# Side-chain substitutions in a nanobody against an HPt domain-containing protein

The site on this HPt domain-containing protein from Eubacteriales posed a problem of mixed chemistry. Its helices and a short loop presented leucine, methionine, valine and phenylalanine among charged residues and asparagines, so a binder had to cover nonpolar surface while accommodating groups that need water or hydrogen-bond partners.

Target sequence: MNQEIKEELSAAGVNMKEALERLMNNEMLLERLLIKFKADKNFEGLEKALGEQKYEEAFHCAHTLKGVAGNLGMEKLMEADIVVVEKLRSQNYDGIETDMEAVRNAYTSVMDVIQKIG

Starting nanobody (VHH): QVQLVESGGGLVQPGGSLRLSCVASGFEFYSNGIAYMGWFRQAPGKEREGLSRINLNPGFPTSYSDSVKGRFTISRDNAKNTVYLQMNSLKPEDTAVYYCARLEVLLRNFPITLYWGQGTQVTVSS

Co-folded model of the target and the binder:
């Protein structure tokens, strides 16, 4: 993974130092895991479930997305998603559309970089 | 649960050799994902330094830090769940506690677990 991509991942909210440290500084492994993240369906599922007011499904998608983002060092996405997870857990949906805009922005930012990897 | 036990440390003169062993237990983790094992060391007052890692699946290259490349060799015996570090041409600067580590990654939703051994002391002195 070249230095330009690593800088773009950092700009998209990935904590590159922490992500690599968890993987024994294995850049090739991190790259492989990021490429597999292209197949993520949790964000799309979260948006769909919220639009249909299926809040139990939305919670499942948001909770899984939080875990995946955290495991891959996607701090900006994880932090935005936590707000949505906690609102769904508490069944308090005030402002959740605004919170989802933060999730969408963080998700598209990191996914745009990941598309350049492979 | 995964446990890592290092052995083979001790006192050695400069220029000498030691072979460290790390025995892992905890079979279910290996069968469901990607696993690496590696060696780290920490001298008093210094940060822990990564030295070498090996993928437990065959066909993948080993990795070494510049500080030990050419002097240290990592190897594995999967039948014994053991990873070795052969250390040659030892220098006083190699004096440290040496730790074995095991990384496990599941490909579904990417849980990452990093296990550490208790460490074994290596002292290189006249």
């Amino acid at each position: 993974m070249n230095q330009e991509i690593k800088e773009e991942l950092s700009a998209a909210g990935v904590n590159m130092k922490e992500a690599l440290e968890r993987l024994m500084n294995n850049e090739m492994l991190l790259e492989r895991l990021l490429i597999k993240f292209k197949a993520d369906k949790n964000f799309e599922g979260l948006e769909k479930a919220l639009g249909e007011q299926k809040y139990e499904e939305a919670f499942h998608c948001a909770h899984t997305l939080k875990g995946v983002a955290g495991n891959l060092g996607m701090e900006k996405l994880m932090e935005a998603d936590i707000v949505v997870v906690e609102k769904l857990r508490s069944q308090n949906y005030d402002g959740i559309e605004t919170d989802m805009e933060a999730v969408r922005n963080a998700y598209t930012s990191v996914m745009d970089v990941i598309q350049k990897i492979g | 649960q995964v446990q890592l036990v290092e052995s083979g440390g001790g006192l050695v003169q400069p220029g000498g050799s030691l072979r460290l062993s790390c025995v892992a237990s905890g079979f279910e983790f290996y069968s469901n994902g990607i696993a690496y094992m590696g060696w780290f060391r920490q001298a008093p007052g210094k940060e822990r330094e990564g030295l070498s890692r090996i993928n437990l699946n065959p066909g993948f290259p080993t990795s070494y830090s510049d500080s030990v490349k050419g002097r240290f060799t990592i190897s594995r015996d999967n039948a014994k769940n053991t990873v070795y570090l052969q250390m040659n041409s030892l220098k006083p600067e190699d004096t440290a506690v040496y730790y074995c580590a095991r990384l496990e990654v599941l490909l579904r939703n990417f849980p990452i677990t990093l296990y550490w051994g208790q460490g074994t002391q290596v002292t290189v002195s006249s």

All structures and outcomes here were computed rather than measured, and real binding may differ. Residues were numbered sequentially along each chain, not by an antibody convention.

Initially, the binder's CDR3 loop supplied most of the nonpolar contacts, while its Tyr36, Phe40 and Arg53 met the target loop around Met24 and Asn26. Each candidate was compared with the parent sequence, meaning the best design at that point.

## Proline 111 to aspartate

Changing proline 111 to aspartate in CDR3 ranked better and was carried forward. Both residues only grazed target Asn71, so direct contacts did not explain the gain. Elsewhere, binder Leu107 reached target Leu33 and binder Leu114 reached target Arg22, while some contacts with target Leu29 and Val68 lapsed.

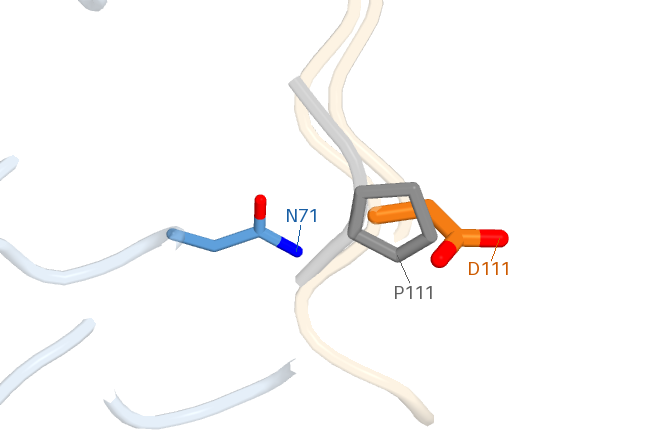
Proline 111 (gray) to aspartate (orange), with target Asn71 (blue). The close-ups each come from a single predicted structure, whose polar contacts are dashed; only those that persist from model to model count as bonds in the text.

## Leucine 114 to arginine

Leucine 114 to arginine in CDR3 was predicted to weaken binding greatly. Leucine had rested against target Arg22 and Met24, whereas arginine found no lasting partner. The pose shifted and binder Arg53 lost its hold on Met24, suggesting that leucine helped seat the nanobody.

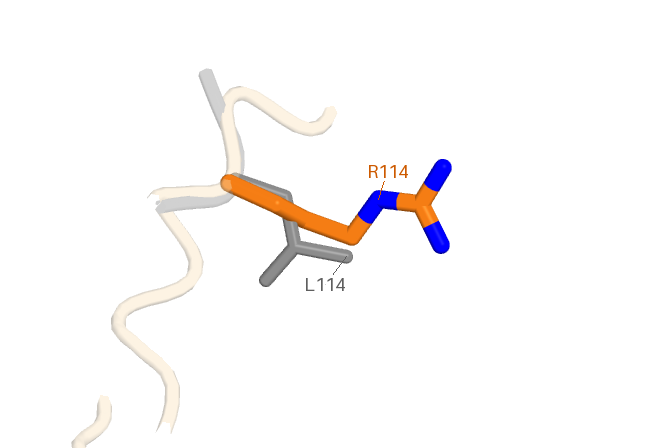
Leucine 114 to arginine, with the earlier binder superimposed on the new pose.

## Arginine 53 to leucine

In CDR2, arginine 53 to leucine ranked far worse. Leucine still touched target Met24 but gave up the hydrogen bond to its backbone and the contact with target Asn26. Nonpolar contact alone apparently could not replace arginine's hydrogen-bond donor.

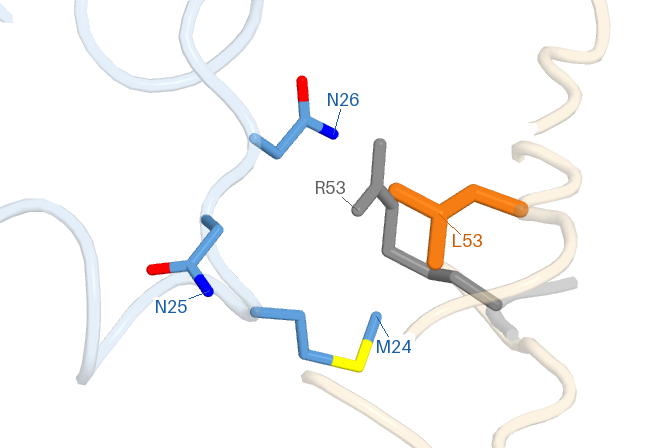
Arginine 53 to leucine beside target Met24, Asn25 and Asn26.

## Threonine 113 to arginine

Threonine 113 to arginine left the ranking essentially unchanged and was not kept. Neither side chain engaged the target steadily from this CDR3 position, which probably explained why added size and charge were tolerated.

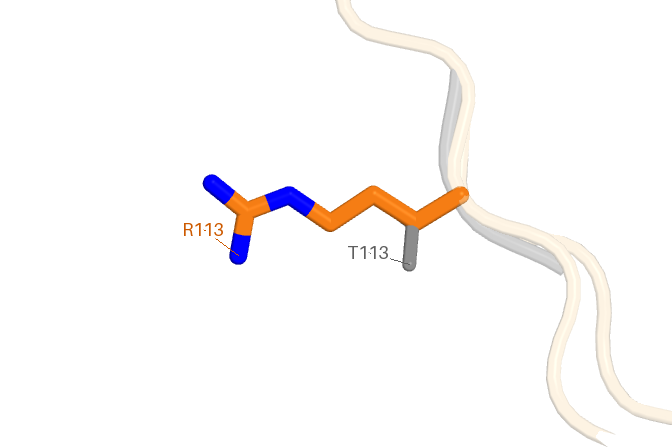
Threonine 113 to arginine in the binder.

## Phenylalanine 110 to leucine

The candidate with phenylalanine 110 to leucine in CDR3 ranked about level with the parent sequence, which was retained. Leucine lost target Leu72 but preserved contacts with target Leu33, Lys36, Phe37 and Val68, and its backbone still hydrogen-bonded to Asn71. An aromatic ring therefore seemed dispensable.

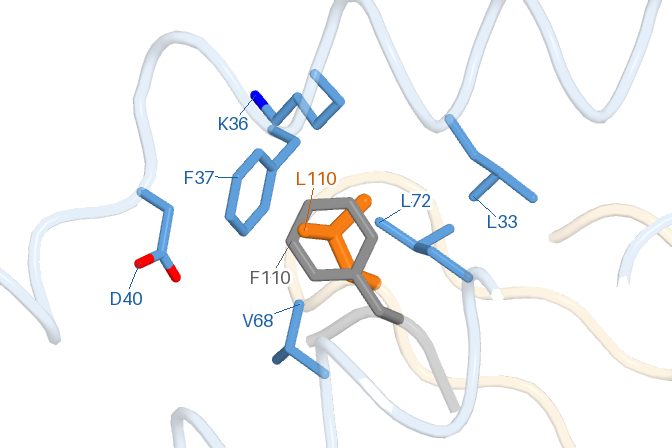
Phenylalanine 110 to leucine among target Leu33, Lys36, Phe37, Val68 and Leu72.

## Leucine 103 to tryptophan

Leucine 103 to tryptophan in CDR3 ranked much worse. Leucine had fitted against target Leu23 and Met24, but with tryptophan the binder could not be placed reliably. The bulky indole may have exceeded the available space.

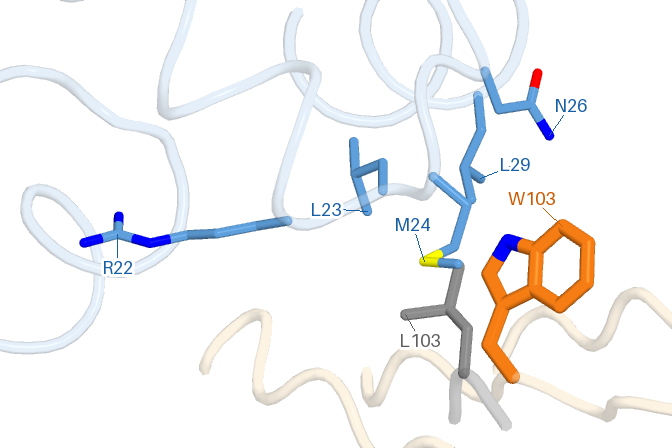
Leucine 103 to tryptophan near target Leu23, Met24 and Leu29.

## Phenylalanine 110 to methionine

Weaker binding was predicted for phenylalanine 110 to methionine. The backbone hydrogen bond and most contacts survived, but both this residue and binder Leu107 lost target Leu33. Since leucine at 110 had kept Leu33, covering it may have mattered more than reaching target Leu72.

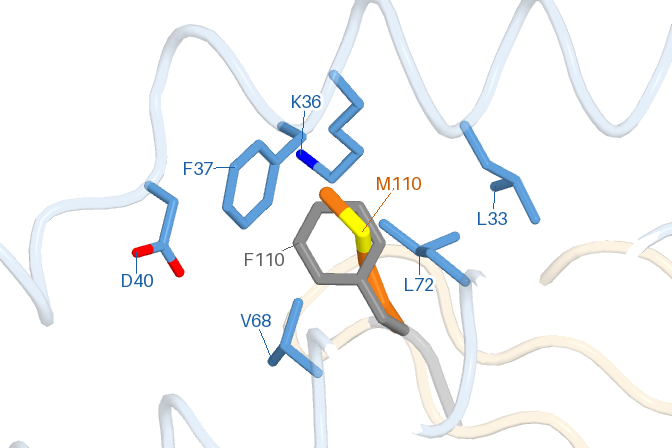
Phenylalanine 110 to methionine with target Leu33, Lys36, Phe37, Val68 and Leu72.

## Valine 105 to tryptophan

Valine 105 to tryptophan in CDR3 ranked far worse. Tryptophan added target Leu29 to valine's Leu33 contact, and binder Arg48 gained a salt bridge with target Glu21. However, binder Leu107 lost Leu33, and binder Ile112 exchanged target Asn71 for Leu33, suggesting that the large ring displaced its neighbors.

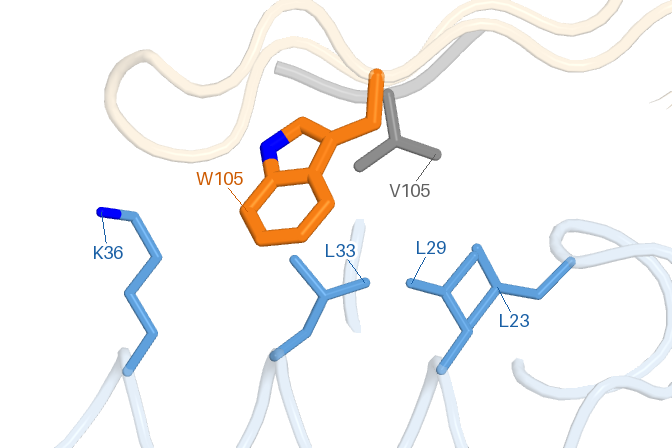
Valine 105 to tryptophan beside target Leu23, Leu29, Leu33 and Lys36.

## Isoleucine 112 to leucine

Isoleucine 112 to leucine in CDR3 was predicted to weaken binding. Both isomers contacted target Arg22, Leu23 and Asn71, but binder Val105 came away from target Leu33. Moving the side-chain branch may have disturbed packing elsewhere in the loop.

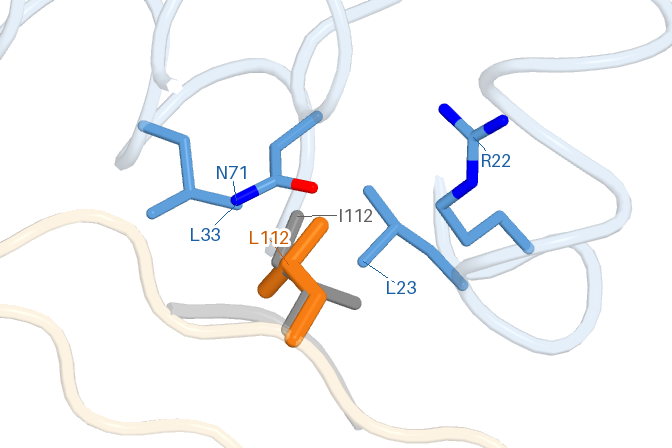
Isoleucine 112 to leucine with target Arg22, Leu23, Leu33 and Asn71.

## Leucine 114 to isoleucine

The substitution of leucine 114 to isoleucine ranked worse. Where leucine had lain against target Arg22 and Met24, isoleucine merely brushed Glu21 and Arg22. Although binder Ile34 and Tyr36 regained target Leu29, this position appeared to need leucine's shape as well as its hydrophobicity.

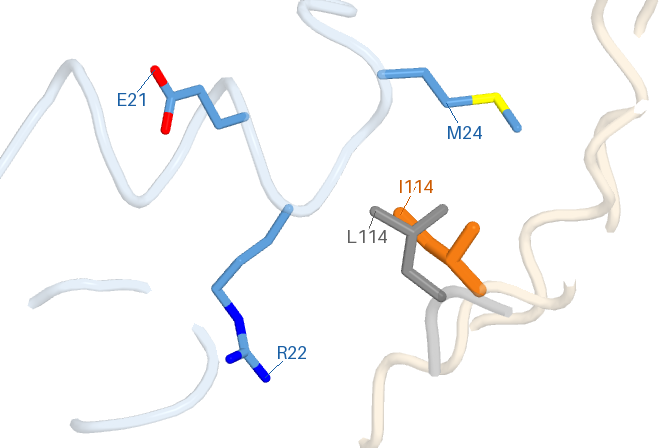
Leucine 114 to isoleucine near target Glu21, Arg22 and Met24.

## Leucine 103 to glutamate

Predicted binding weakened sharply with leucine 103 to glutamate. Glutamate kept target Leu23 and Met24 and added Leu29, but placing a carboxylate among these nonpolar groups probably carried a heavy desolvation cost. Binder Ile112 also lost target Arg22 and Asn71.

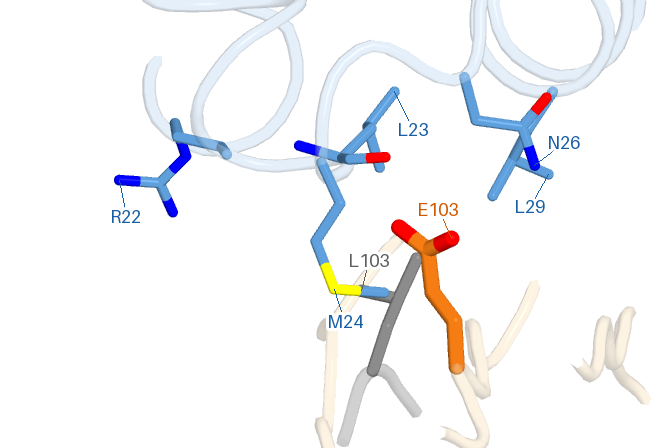
Leucine 103 to glutamate among target Leu23, Met24 and Leu29.

## Arginine 108 to tryptophan

Arginine 108 to tryptophan in CDR3 ranked far worse. Arginine had only skimmed target Lys36, tryptophan made no persistent contact, and binder Leu114 lost target Arg22. These small differences did not account for so large a drop.

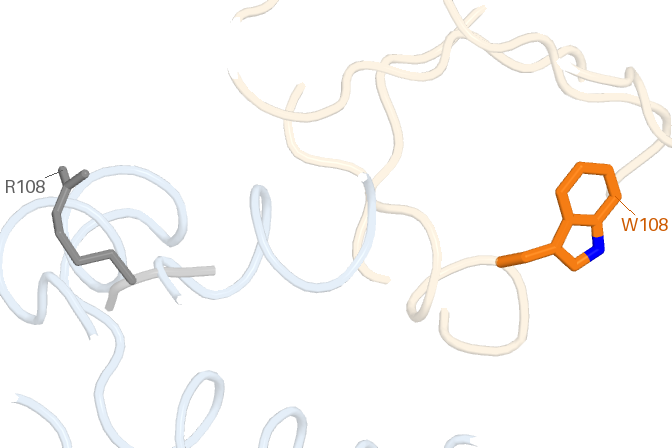
Arginine 108 to tryptophan, with the earlier binder overlaid on the new pose.

## Methionine 37 to valine

In CDR1, methionine 37 to valine made no appreciable difference to the ranking and was not adopted. Both residues lay at the fringe of target Met24. Binder Tyr36 regained target Leu29, perhaps offsetting lost CDR3 contacts with target Arg22 and Leu33.

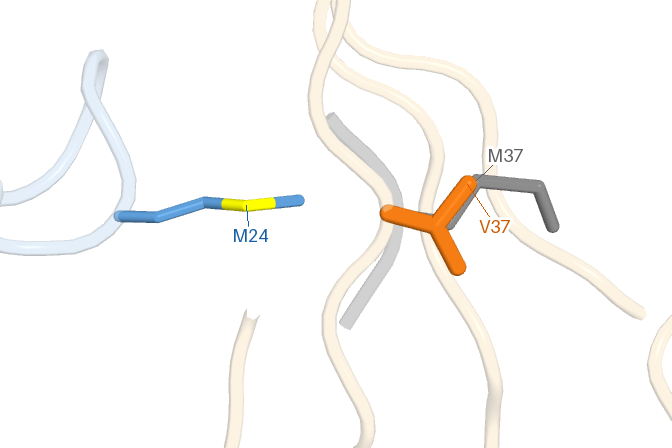
Methionine 37 to valine beside target Met24.

## Phenylalanine 110 to aspartate

Phenylalanine 110 to aspartate was predicted to weaken binding severely. Aspartate formed a salt bridge with target Lys36 but surrendered the packing against Leu33, Phe37, Val68 and Leu72 and the backbone hydrogen bond to Asn71. The ion pair seemed a poor exchange for covering this nonpolar patch.

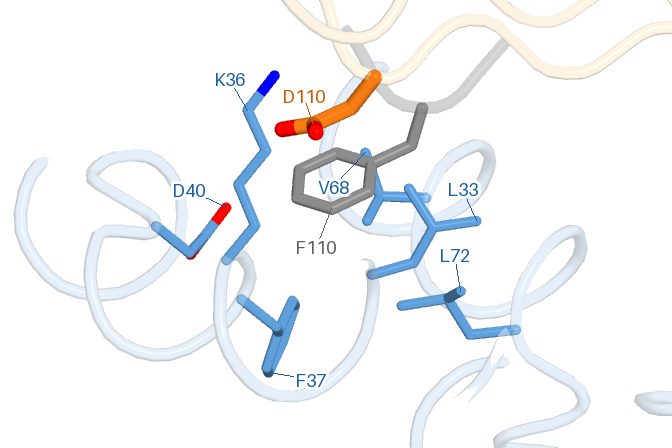
Phenylalanine 110 to aspartate with target Leu33, Lys36, Phe37, Val68 and Leu72.

## Leucine 107 to isoleucine

Leucine 107 to isoleucine in CDR3 ranked better and joined Asp111 in the parent sequence. Leucine had contacted only target Leu33, whereas isoleucine spanned Leu29, Arg32, Leu33 and Lys36. Branching nearer the backbone probably suited this helix face, where arginine and lysine also offer nonpolar stems.

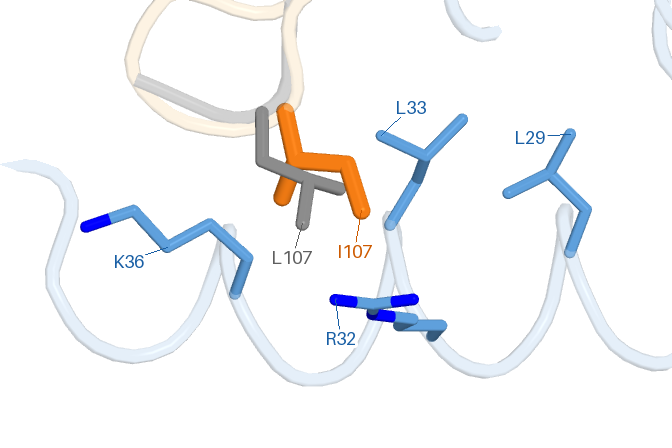
Leucine 107 to isoleucine with target Leu29, Arg32, Leu33 and Lys36.

## Arginine 53 to glutamate

Arginine 53 to glutamate ranked worse than the updated parent sequence. Like leucine, glutamate touched target Met24 but could not donate a hydrogen bond to its backbone, and it lost target Asn26. The hydrogen bond from binder Tyr36 to Asn26 also disappeared, suggesting that arginine helped secure this target loop.

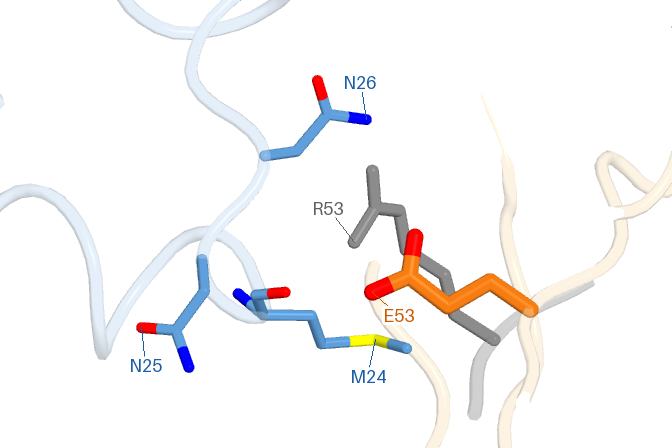
Arginine 53 to glutamate near target Met24, Asn25 and Asn26.

## Phenylalanine 60 to proline

The ranking held about steady with phenylalanine 60 to proline in CDR2, and the parent sequence stood. Binder Ile34 regained target Leu29, but neither residue at 60 maintained a target contact, consistent with a peripheral role.

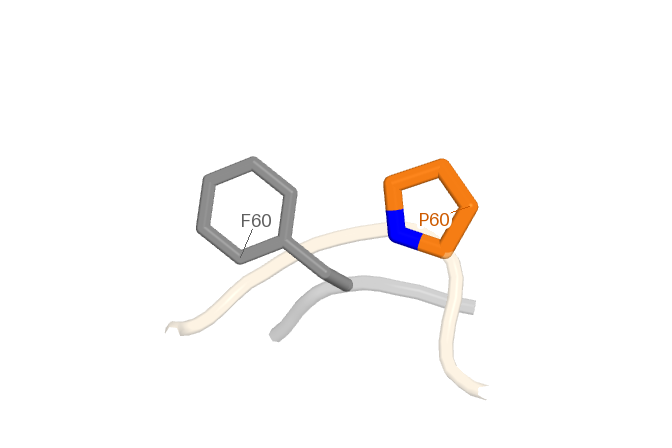
Phenylalanine 60 to proline in the binder.

## Leucine 103 to phenylalanine

Leucine 103 to phenylalanine ranked far worse. Leucine's fit against target Leu23 and Met24 gave way to an uncertain binding arrangement. As with tryptophan, a rigid aromatic ring was probably too bulky here.

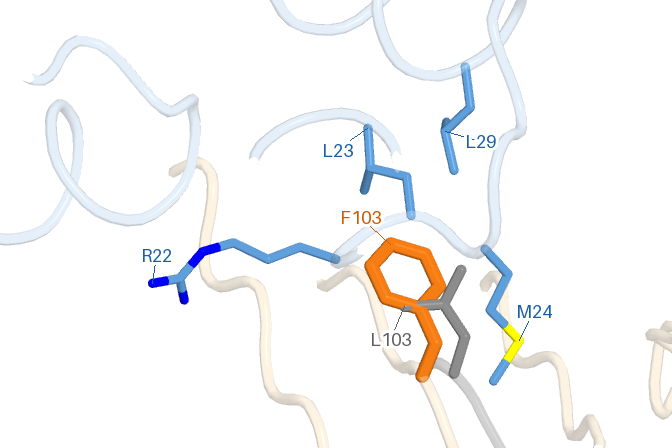
Leucine 103 to phenylalanine beside target Arg22, Leu23, Met24 and Leu29.

## The design combining Asp111 and Ile107

The best design carried proline 111 to aspartate and leucine 107 to isoleucine. It ranked far better than the start, and its confidently predicted interface included a salt bridge between framework Glu47 and target Lys17.

Final sequence: QVQLVESGGGLVQPGGSLRLSCVASGFEFYSNGIAYMGWFRQAPGKEREGLSRINLNPGFPTSYSDSVKGRFTISRDNAKNTVYLQMNSLKPEDTAVYYCARLEVLIRNFDITLYWGQGTQVTVSS

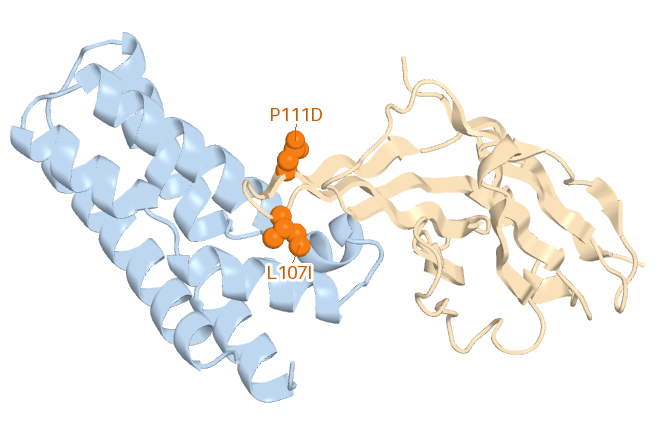
The final complex, with the target pale blue, the binder pale orange and the substituted side chains as orange spheres.

The predictions favored closely fitted nonpolar side chains in the binder's CDR3: Leu103, Ile112 and Leu114 around target residues 22 to 24, Val105 and Ile107 on the helix bearing Leu33, and phenylalanine or leucine at 110 against target Leu33, Phe37 and Val68. At the target loop, they favored hydrogen bonds from binder Arg53 to the Met24 backbone and from binder Tyr36 to Asn26. Aspartate was preferred to proline at binder position 111, and arginine to tryptophan at 108, for unclear reasons.

The binder substitutions to avoid, by these predictions, were aromatic bulk at 103 or 105, acidic residues at 103 or 110, methionine at 110, arginine at 114 and loss of the donor at 53. Even leucine and isoleucine were not interchangeable, with isoleucine favored at 107 and 112 and leucine at 114.